Researcher: The target is a PIN domain-containing protein from Microthrixaceae: MRLLVDTHVWLWWLAGEPLSKKAADLVADPVNEVWLSSASVWEAAIKASLGKLDVPEGALDASLGFDELAIRWAHAEAVKELPLHHRDPFDRMIIAQAQVESMTIVTRDHQFDAYEVQLVAA

The starting minibinder is: MKKYSEEEKLKILKKAYNRNMYARKFNIKEIKKKSGGDKEKIKELEEKFDILFKRIFEKVKNL

Predicted structure:
């Protein structure tokens, strides 16, 4: 599977916080691609600069076994086609990227249910 | 079903290992920080990851 973890799932995985059994098994499984969006890194960086989030040491190290999903023009443009269920620009980017790249989002956020995208409940 | 070259298997193994090893290192660090190194919790965690890494290795080997 091609999995796209959202910002919270990424940080929870690194911190060892419990995920659902299904999500944990999928993220651990070597046959799955586990992608991390630049949007999630950007969101975390903003929150850290505001003192609202402690990012774990080494969390941004590319050697952690996540695939980097850069934001491309196709992703940014696709955001305009999304229904207006969210105001959070980072969530909207992740959803648009998952649709364009045919990825399954790993998330605990039930608001994602409103979109035409494959989900795994974290 | 895709068949994997030995080079592809090595890349898959390395990515999966790194993704899970960082979680292991961080969890052990947090147990040491919070509990002063609760040996039973560390032992339980290490056993869990040993089982996981064996499963990962066997799964990649059989790709």
């Amino acid at each position: 599977m091609r999995l796209l973890v959202d910002t919270h799932v990424w940080l929870w995985w690194l911190a060892g916080e419990p995920l659902s059994k299904k999500a944990a098994d999928l993220v651990a499984d070597p046959v799955n691609e586990v992608w991390l969006s630049s949007a999630s890194v950007w969101e975390a960086a903003i929150k850290a600069s505001l003192g609202k989030l402690d990012v774990p040491e080494g969390a941004l190290d590319a050697s952690l076994g996540f695939d980097e999903l850069a934001i491309r023009w196709a992703h940014a443009e696709a955001v305009k086609e999304l229904p207006l269920h969210h105001r959070d620009p980072f969530d909207r980017m992740i959803i648009a990227q998952a649709q364009v790249e045919s990825m399954t989002i790993v998330t605990r956020d039930h608001q994602f249910d409103a979109y035409e995208v494959q989900l795994v409940a974290a | 079903m895709k068949k994997y070259s030995e080079e592809e298997k090595l890349k898959i193994l390395k990515k999966a290992y790194n993704r899970n090893m960082y979680a292991r290192k961080f969890n052990i660090k947090e147990i040491k920080k919070k509990s002063g190194g609760d040996k039973e919790k560390i032992k339980e965690l290490e056993e869990k990851f040993d089982i996981l890494f064996k499963r990962i290795f066997e799964k990649v080997k059989n790709l």

Modeller: All structures and outcomes here are a structural model's predictions, plausible but unverified by measurement.

Researcher: How does predicted affinity change with methionine in place of the binder's Leu52?

Modeller: Predicted affinity falls. Leu52, in the second helix, rests against the target's Ala28, whereas the variant has no reliable pose. A longer, more flexible chain may suit that small surface less well.

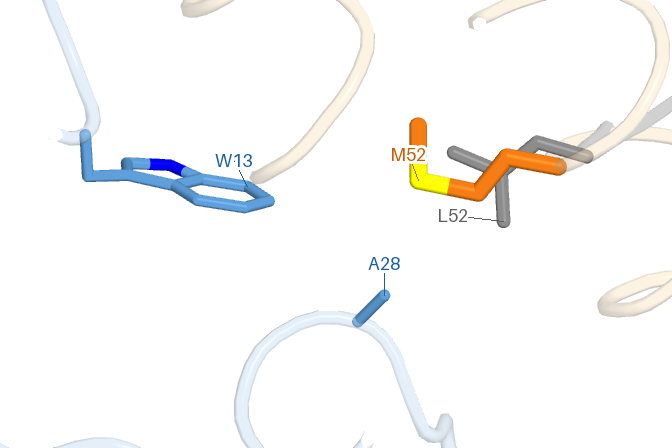
Methionine in place of Leu52 near target Trp13 and Ala28, with the old side chain gray, the new one orange and target residues blue. Here and below, any dashes link polar atoms that lie close in one sampled model; only those that persist from model to model count as bonds in the text.

Researcher: Are arginine in place of Tyr22 and glutamate in place of Lys59 beneficial?

Modeller: No, they are predicted to be detrimental, and the binder's placement becomes uncertain. Tyr22, in the first helix, lies against target Leu14, Gly58 and Leu64 and hydrogen-bonds to the Glu57 backbone. Lys59, in the second, forms a salt bridge with target Asp29, which glutamate would probably repel. Either edit could be responsible.

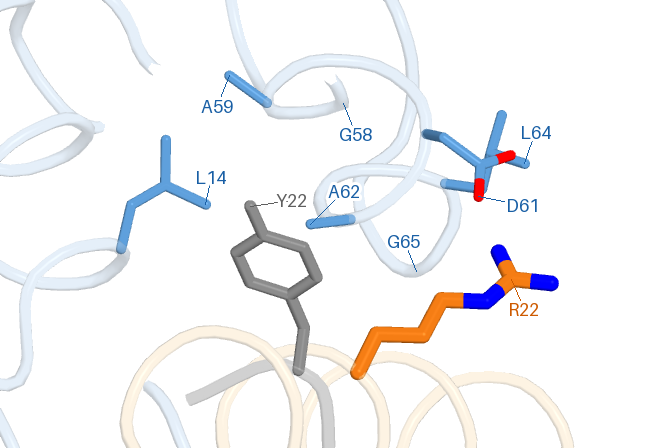
Arginine in place of Tyr22, with target Leu14, Gly58, Ala62 and Leu64.

Researcher: Does tyrosine in place of Arg19 weaken or strengthen the grip?

Modeller: It weakens the predicted grip. From the first helix, Arg19 touches target Trp13, Val34 and Phe66 and hydrogen-bonds to the backbone of Val27, Asp29 and Gly65. Tyrosine's single hydroxyl presumably cannot replace arginine's several donors, and no dependable pose emerges.

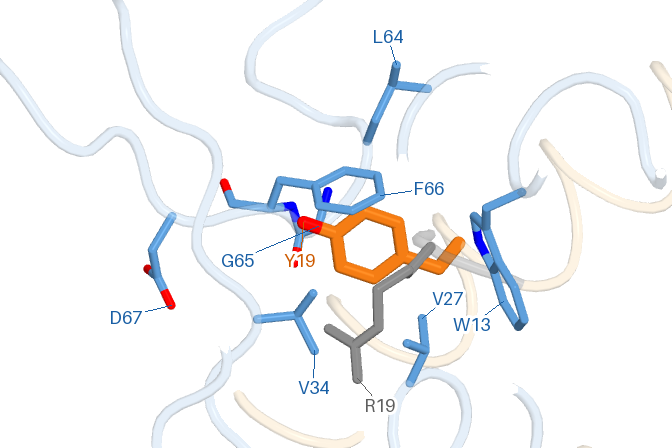
Tyrosine in place of Arg19, laid onto the earlier pose, with target Trp13, Val27, Val34, Gly65 and Phe66.

Researcher: Is the variant with methionine in place of Asn20 and threonine in place of Ile56 an improvement?

Modeller: No, it is a predicted step backward, without a trustworthy pose. Asn20 touches target Trp13 and hydrogen-bonds to the Ala28 backbone, while Ile56 covers target Pro30. Methionine lacks the amide and threonine offers less nonpolar surface, so either may hurt.

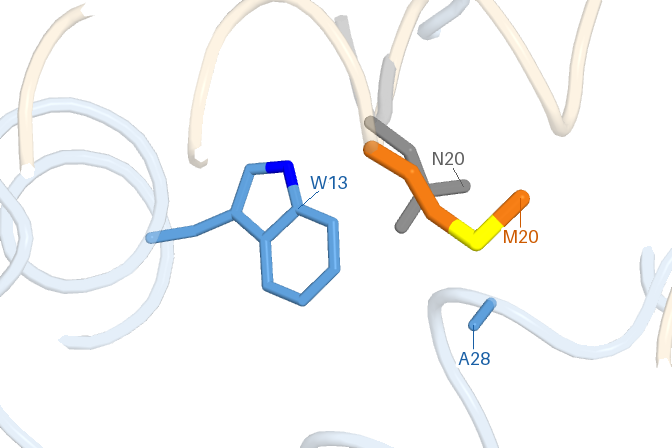
Methionine in place of Asn20, with target Trp13 and Ala28.

Researcher: What is the net effect of alanine in place of Leu52?

Modeller: A net loss in predicted binding, again with no settled pose. Alanine is probably too short to reach target Ala28. Since methionine also loses, leucine's shape may matter, either there or in packing the binder's helices. The starting design remains the template.

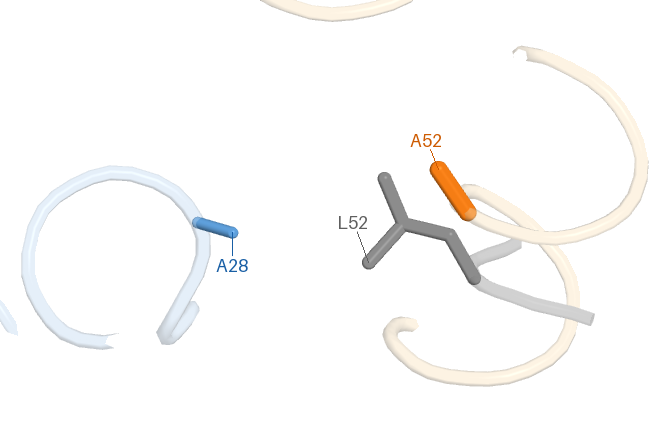
Alanine in place of Leu52, with target Ala28.

Researcher: What is the effect of glutamine in place of Asn27?

Modeller: Positive, as predicted binding goes. Asn27, in the first helix, only grazes target Ala15 and Gly16. Glutamine lies against both, and against Leu14, and hydrogen-bonds to the backbone of Trp13 and Leu14. Its extra methylene apparently brings the amide within reach. Although the binder's Asn18 loses a hydrogen bond to target Ser63, this variant becomes the template.

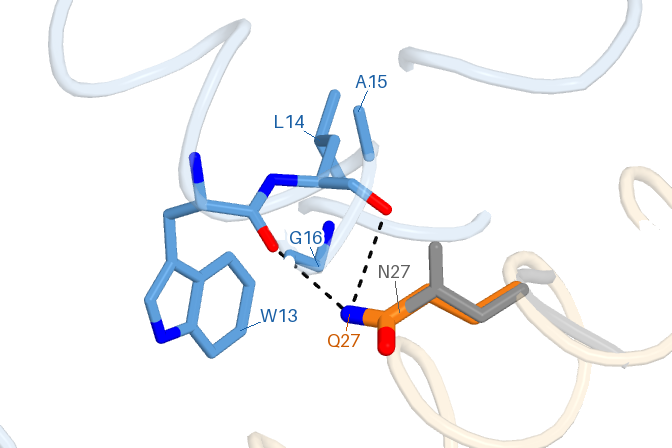
Glutamine in place of Asn27, with the old binder laid onto the new pose, beside target Trp13, Leu14, Ala15 and Gly16.

Researcher: Describe the change in predicted affinity with isoleucine in place of Phe26.

Modeller: Predicted affinity falls. In the template, this first-helix ring spans target Leu14, Pro56, Gly58, Ala59 and Ala62. Isoleucine reaches only Leu14, and the salt bridge from the binder's Arg55 to target Asp25 disappears. In these surroundings, the smaller side chain seems to cover the patch poorly.

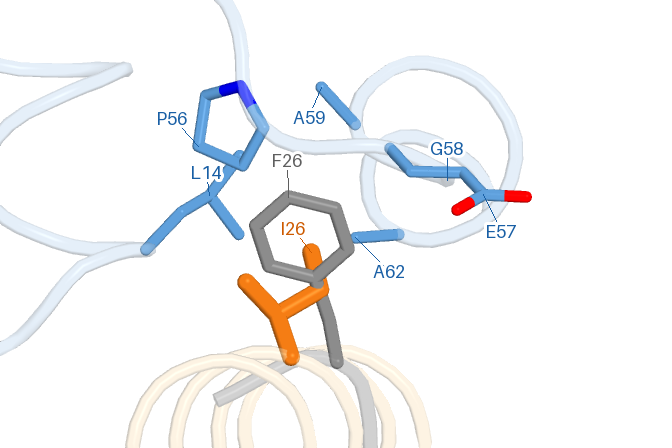
Isoleucine in place of Phe26, with target Leu14, Pro56, Gly58, Ala59 and Ala62.

Researcher: Can tyrosine in place of Phe26, with phenylalanine in place of Leu52, be regarded as beneficial?

Modeller: No, the pair is predicted to be highly detrimental and cannot be placed with confidence. Tyrosine brings a hydroxyl to the largely nonpolar patch around target Leu14. Phenylalanine adds bulk where Leu52 now just brushes target Ala28. Either might be hard to accommodate.

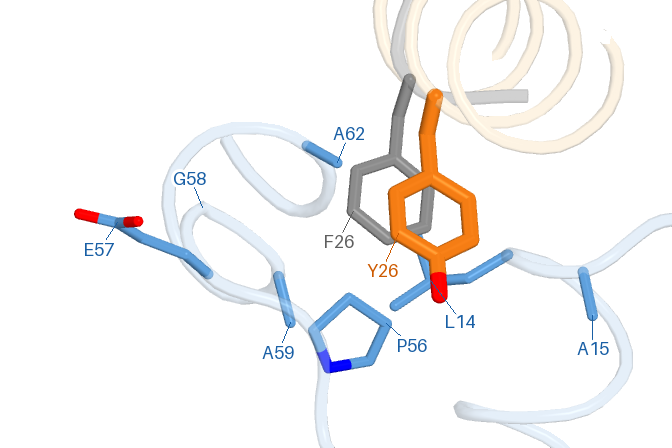
Tyrosine in place of Phe26, with target Leu14, Pro56, Ala59 and Ala62.

Researcher: Do methionine in place of Tyr4 and glutamate in place of Leu63 weaken or strengthen the grip?

Modeller: They greatly weaken the predicted grip, leaving no reliable pose. Both sit in loops at the binder's ends, where Leu63 rests on target Val31 and Tyr4 hardly reaches it. A charge against valine could be unfavorable, but the two edits cannot be separated.

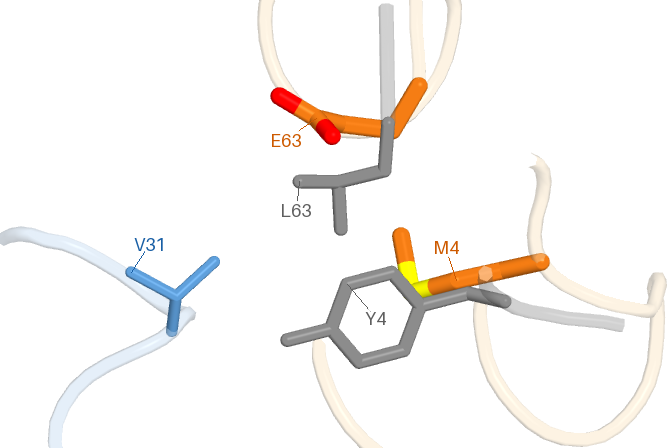
Glutamate in place of Leu63 and methionine in place of Tyr4, with target Val31.

Researcher: Do glycine in place of Lys48 and methionine in place of Lys59 improve on the template?

Modeller: No, they are a large predicted step backward, and the pose is uncertain. Lys48 scarcely meets target Gly16, but glycine may loosen the second helix. Methionine could still touch target Pro30, yet lacks the charge that pairs Lys59 with Asp29.

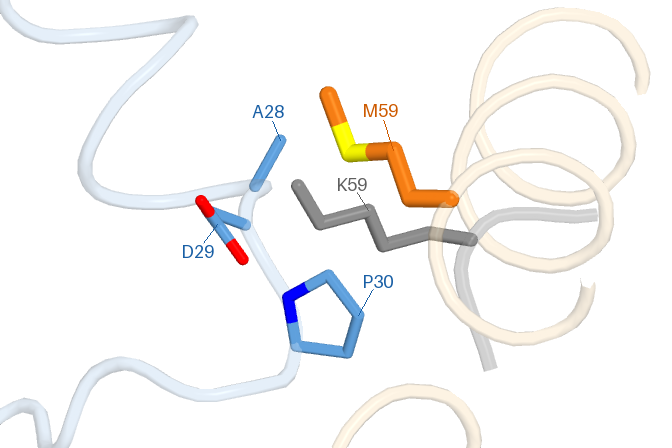
Methionine in place of Lys59, with target Ala28, Asp29 and Pro30.

Researcher: What is the net effect of glycine in place of Ala23?

Modeller: A net loss in modelled binding. Ala23, in the first helix, sits against target Trp13, which glycine only skims. The binder's Arg19 gains hydrogen bonds, but its Tyr22 loses target Leu64 and Gly65. The missing methyl probably costs both packing and helix stability.

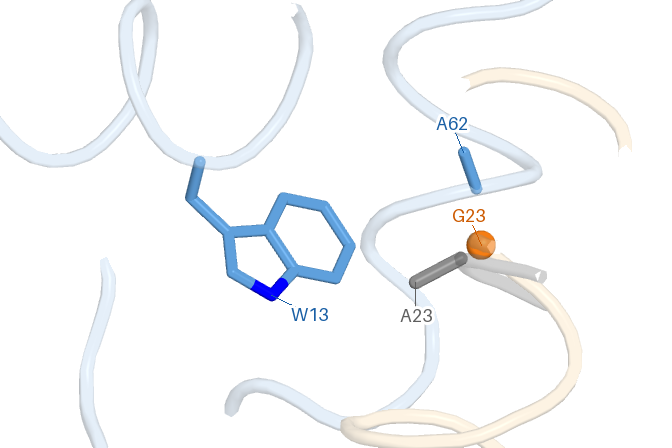
Glycine in place of Ala23, with target Trp13 and Ala62.

Researcher: And the effect of leucine in place of Phe26?

Modeller: Negative, by prediction. Leucine keeps target Leu14 and Ala62 but gives up Pro56, Gly58 and Ala59, and the binder's Arg55 again loses its salt bridge. Like isoleucine, it seems a poor substitute for the ring in this template.

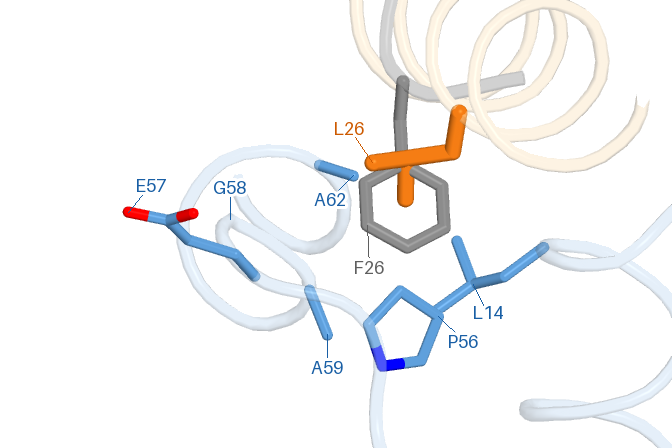
Leucine in place of Phe26, with target Leu14, Pro56, Gly58, Ala59 and Ala62.

Researcher: What happens to predicted affinity with serine in place of Ala23 and glutamate in place of Phe26?

Modeller: Predicted affinity holds about steady, and the template stays. Serine only grazes target Trp13, and glutamate trades the ring's broad contact for a light touch on Leu14, Ala15 and Gly16. However, the pose shifts, bringing the binder's Lys15 against target Gly65 and Asp67. That may compensate, though the contacts do not fully explain the tie.

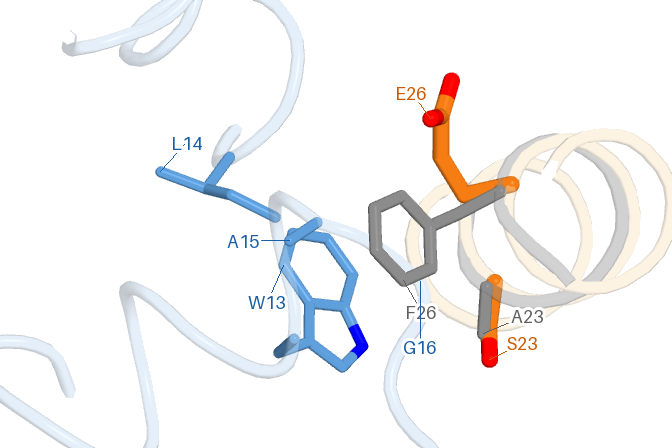
Glutamate in place of Phe26 and serine in place of Ala23, with the old binder laid onto the new pose, beside target Trp13, Leu14, Ala15 and Gly16.

Researcher: Are methionine in place of Tyr22 and tryptophan in place of Phe26 beneficial?

Modeller: No, they are expected to be detrimental. Tyr22 lies against target Ala62, Leu64 and Gly65, while methionine finds no lasting contact. Tryptophan keeps target Leu14 and Pro56 and adds Glu57, but loses Gly58, Ala59 and Ala62. Greater bulk does not appear to mean better coverage.

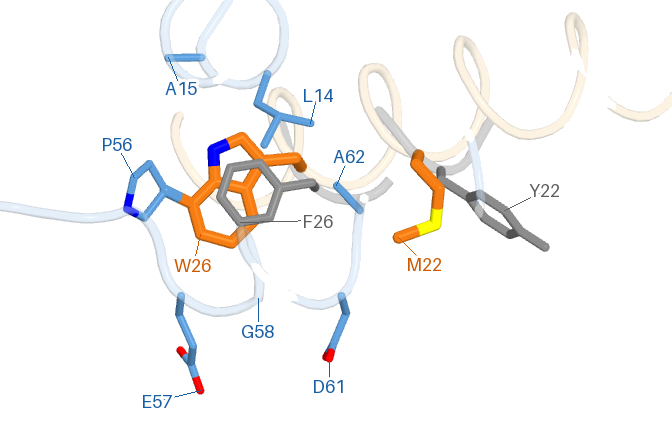
Tryptophan in place of Phe26 and methionine in place of Tyr22, with target Leu14, Pro56, Glu57 and Ala62.

Researcher: Do glycine in place of Tyr22 and isoleucine in place of Phe26 weaken or strengthen the grip?

Modeller: They strengthen the predicted grip, and this variant becomes the template. Glycine gives up tyrosine's packing, but isoleucine now reaches target Pro56 and Ala62 as well as Leu14. The binder's Arg19 regains hydrogen bonds to the backbone of target Asp29 and Gly65, although Gln27 loses its bond to Trp13. Isoleucine alone loses, so removing the tyrosine a helical turn away may let the helix seat better.

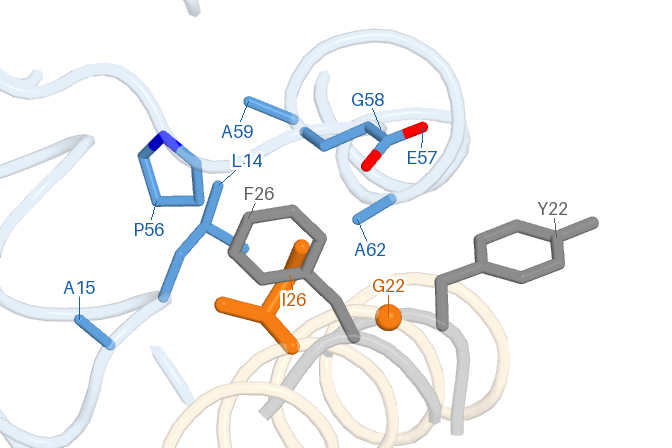
Isoleucine in place of Phe26 and glycine in place of Tyr22, with target Leu14, Pro56 and Ala62.

Researcher: Is the variant with arginine in place of Ala23 and leucine in place of Lys59 an improvement?

Modeller: No, it is a major step backward in predicted binding. Arginine keeps alanine's contacts with target Trp13 and Leu14 and adds a hydrogen bond to the Trp13 backbone. But leucine touches only target Pro30, losing the Asp29 salt bridge, and the binder's Arg19 and Asn20 each lose a hydrogen bond. Crowding, lost charge or both could be responsible.

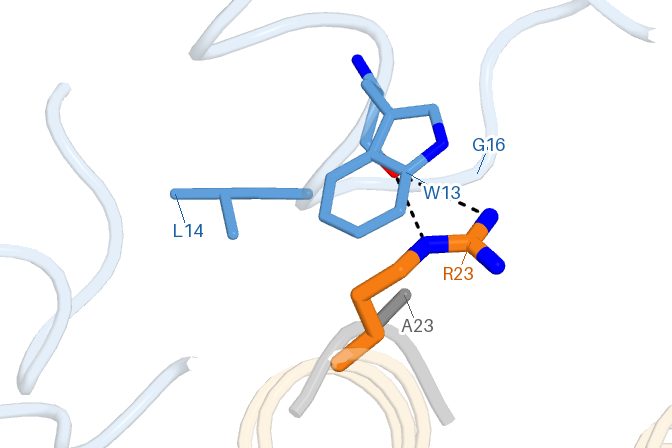
Arginine in place of Ala23, with target Trp13, Leu14 and Gly16.

Researcher: What is the net effect of aspartate in place of Ala16 and phenylalanine in place of Asn20?

Modeller: A large net loss in predicted binding. Ala16, in the first helix, fits against target Pro30, which aspartate hardly touches. Phenylalanine still meets target Trp13 and Ala28 but cannot make asparagine's hydrogen bond. The binder's Ile56 also leaves Pro30, suggesting that the pair disturbs the fit around this loop.

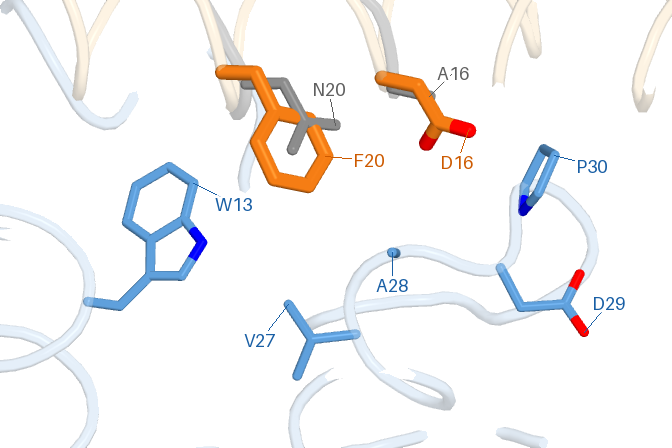
Phenylalanine in place of Asn20 and aspartate in place of Ala16, with target Trp13, Ala28 and Pro30.

Researcher: In brief, what is the effect of histidine in place of both Asn18 and Leu52?

Modeller: Strongly negative, according to the predictions. Asn18, in the first helix, only brushes the target, and histidine there gains Leu64. His52 loses leucine's contact with target Ala28, while the binder's Asn20 and Lys59 shed contacts too. This fits a preference for Leu52 without isolating it.

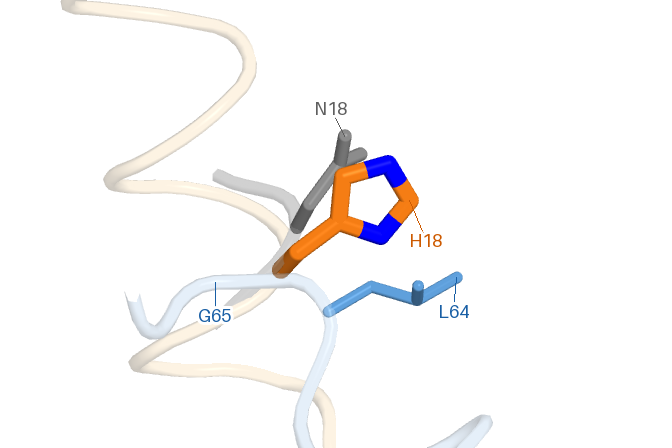
Histidine in place of Asn18, with target Leu64 and Gly65.

Researcher: Describe the change in predicted affinity with arginine in place of Ile12 and leucine in place of Glu30.

Modeller: Predicted affinity rises, and both edits are kept. Arginine retains isoleucine's contact with target Pro30 and adds hydrogen bonds to the backbone of Pro30 and Val31. At the first helix's other end, Glu30 hardly reaches target Pro56, whereas leucine settles against Ala15. New backbone bonds and nonpolar packing could each contribute.

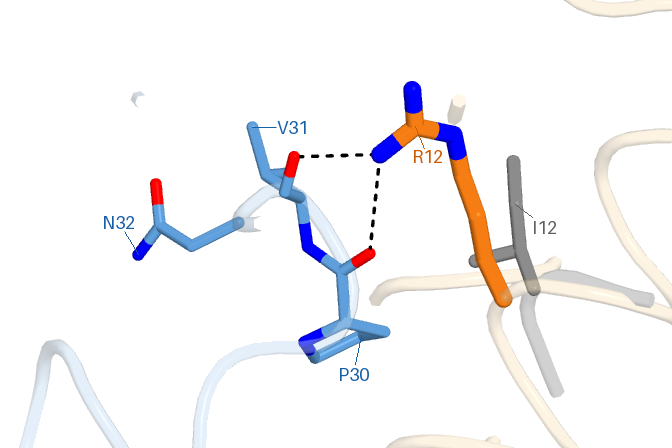
Arginine in place of Ile12, with target Pro30, Val31 and Asn32.

Researcher: Which design is best overall?

Modeller: That last variant, carrying Arg12, Gly22, Ile26, Gln27 and Leu30. It is predicted to bind far better than the start, with a confidently modelled interface: MKKYSEEEKLKRLKKAYNRNMGARKIQIKLIKKKSGGDKEKIKELEEKFDILFKRIFEKVKNL

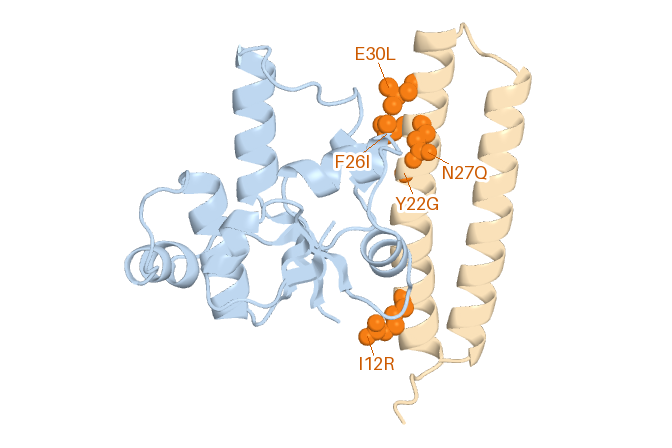
The final complex, with the target pale blue, the binder pale orange and side chains that differ from the start as orange spheres.

Researcher: What does this target want from a binder?

Modeller: The predictions favor hydrogen-bond donors that reach its exposed backbone. On the binder, these are Arg19 to target Val27, Asp29 and Gly65, Asn20 to Ala28, Gln27 to Leu14, and Arg12 to Pro30 and Val31. They also favor lysines at binder positions 15 and 59, paired with target Asp67 and Asp29.

Nonpolar contacts complete the modelled fit. The binder's Ala16, Ile56 and Val60 surround target Pro30, its Ala23 meets Trp13 and Leu14, and its Leu30 covers Ala15. Binder position 26 depends on its neighbor: phenylalanine is preferred to isoleucine beside Tyr22, but isoleucine with Gly22 does better still.

The predictions discourage replacing Arg19 or Leu52, or trimming Ala23 to glycine. Removing the charge at Lys59, replacing the amide at Asn20, or putting acids at binder positions 16 and 63 also looks unfavorable, though that evidence comes only from paired edits.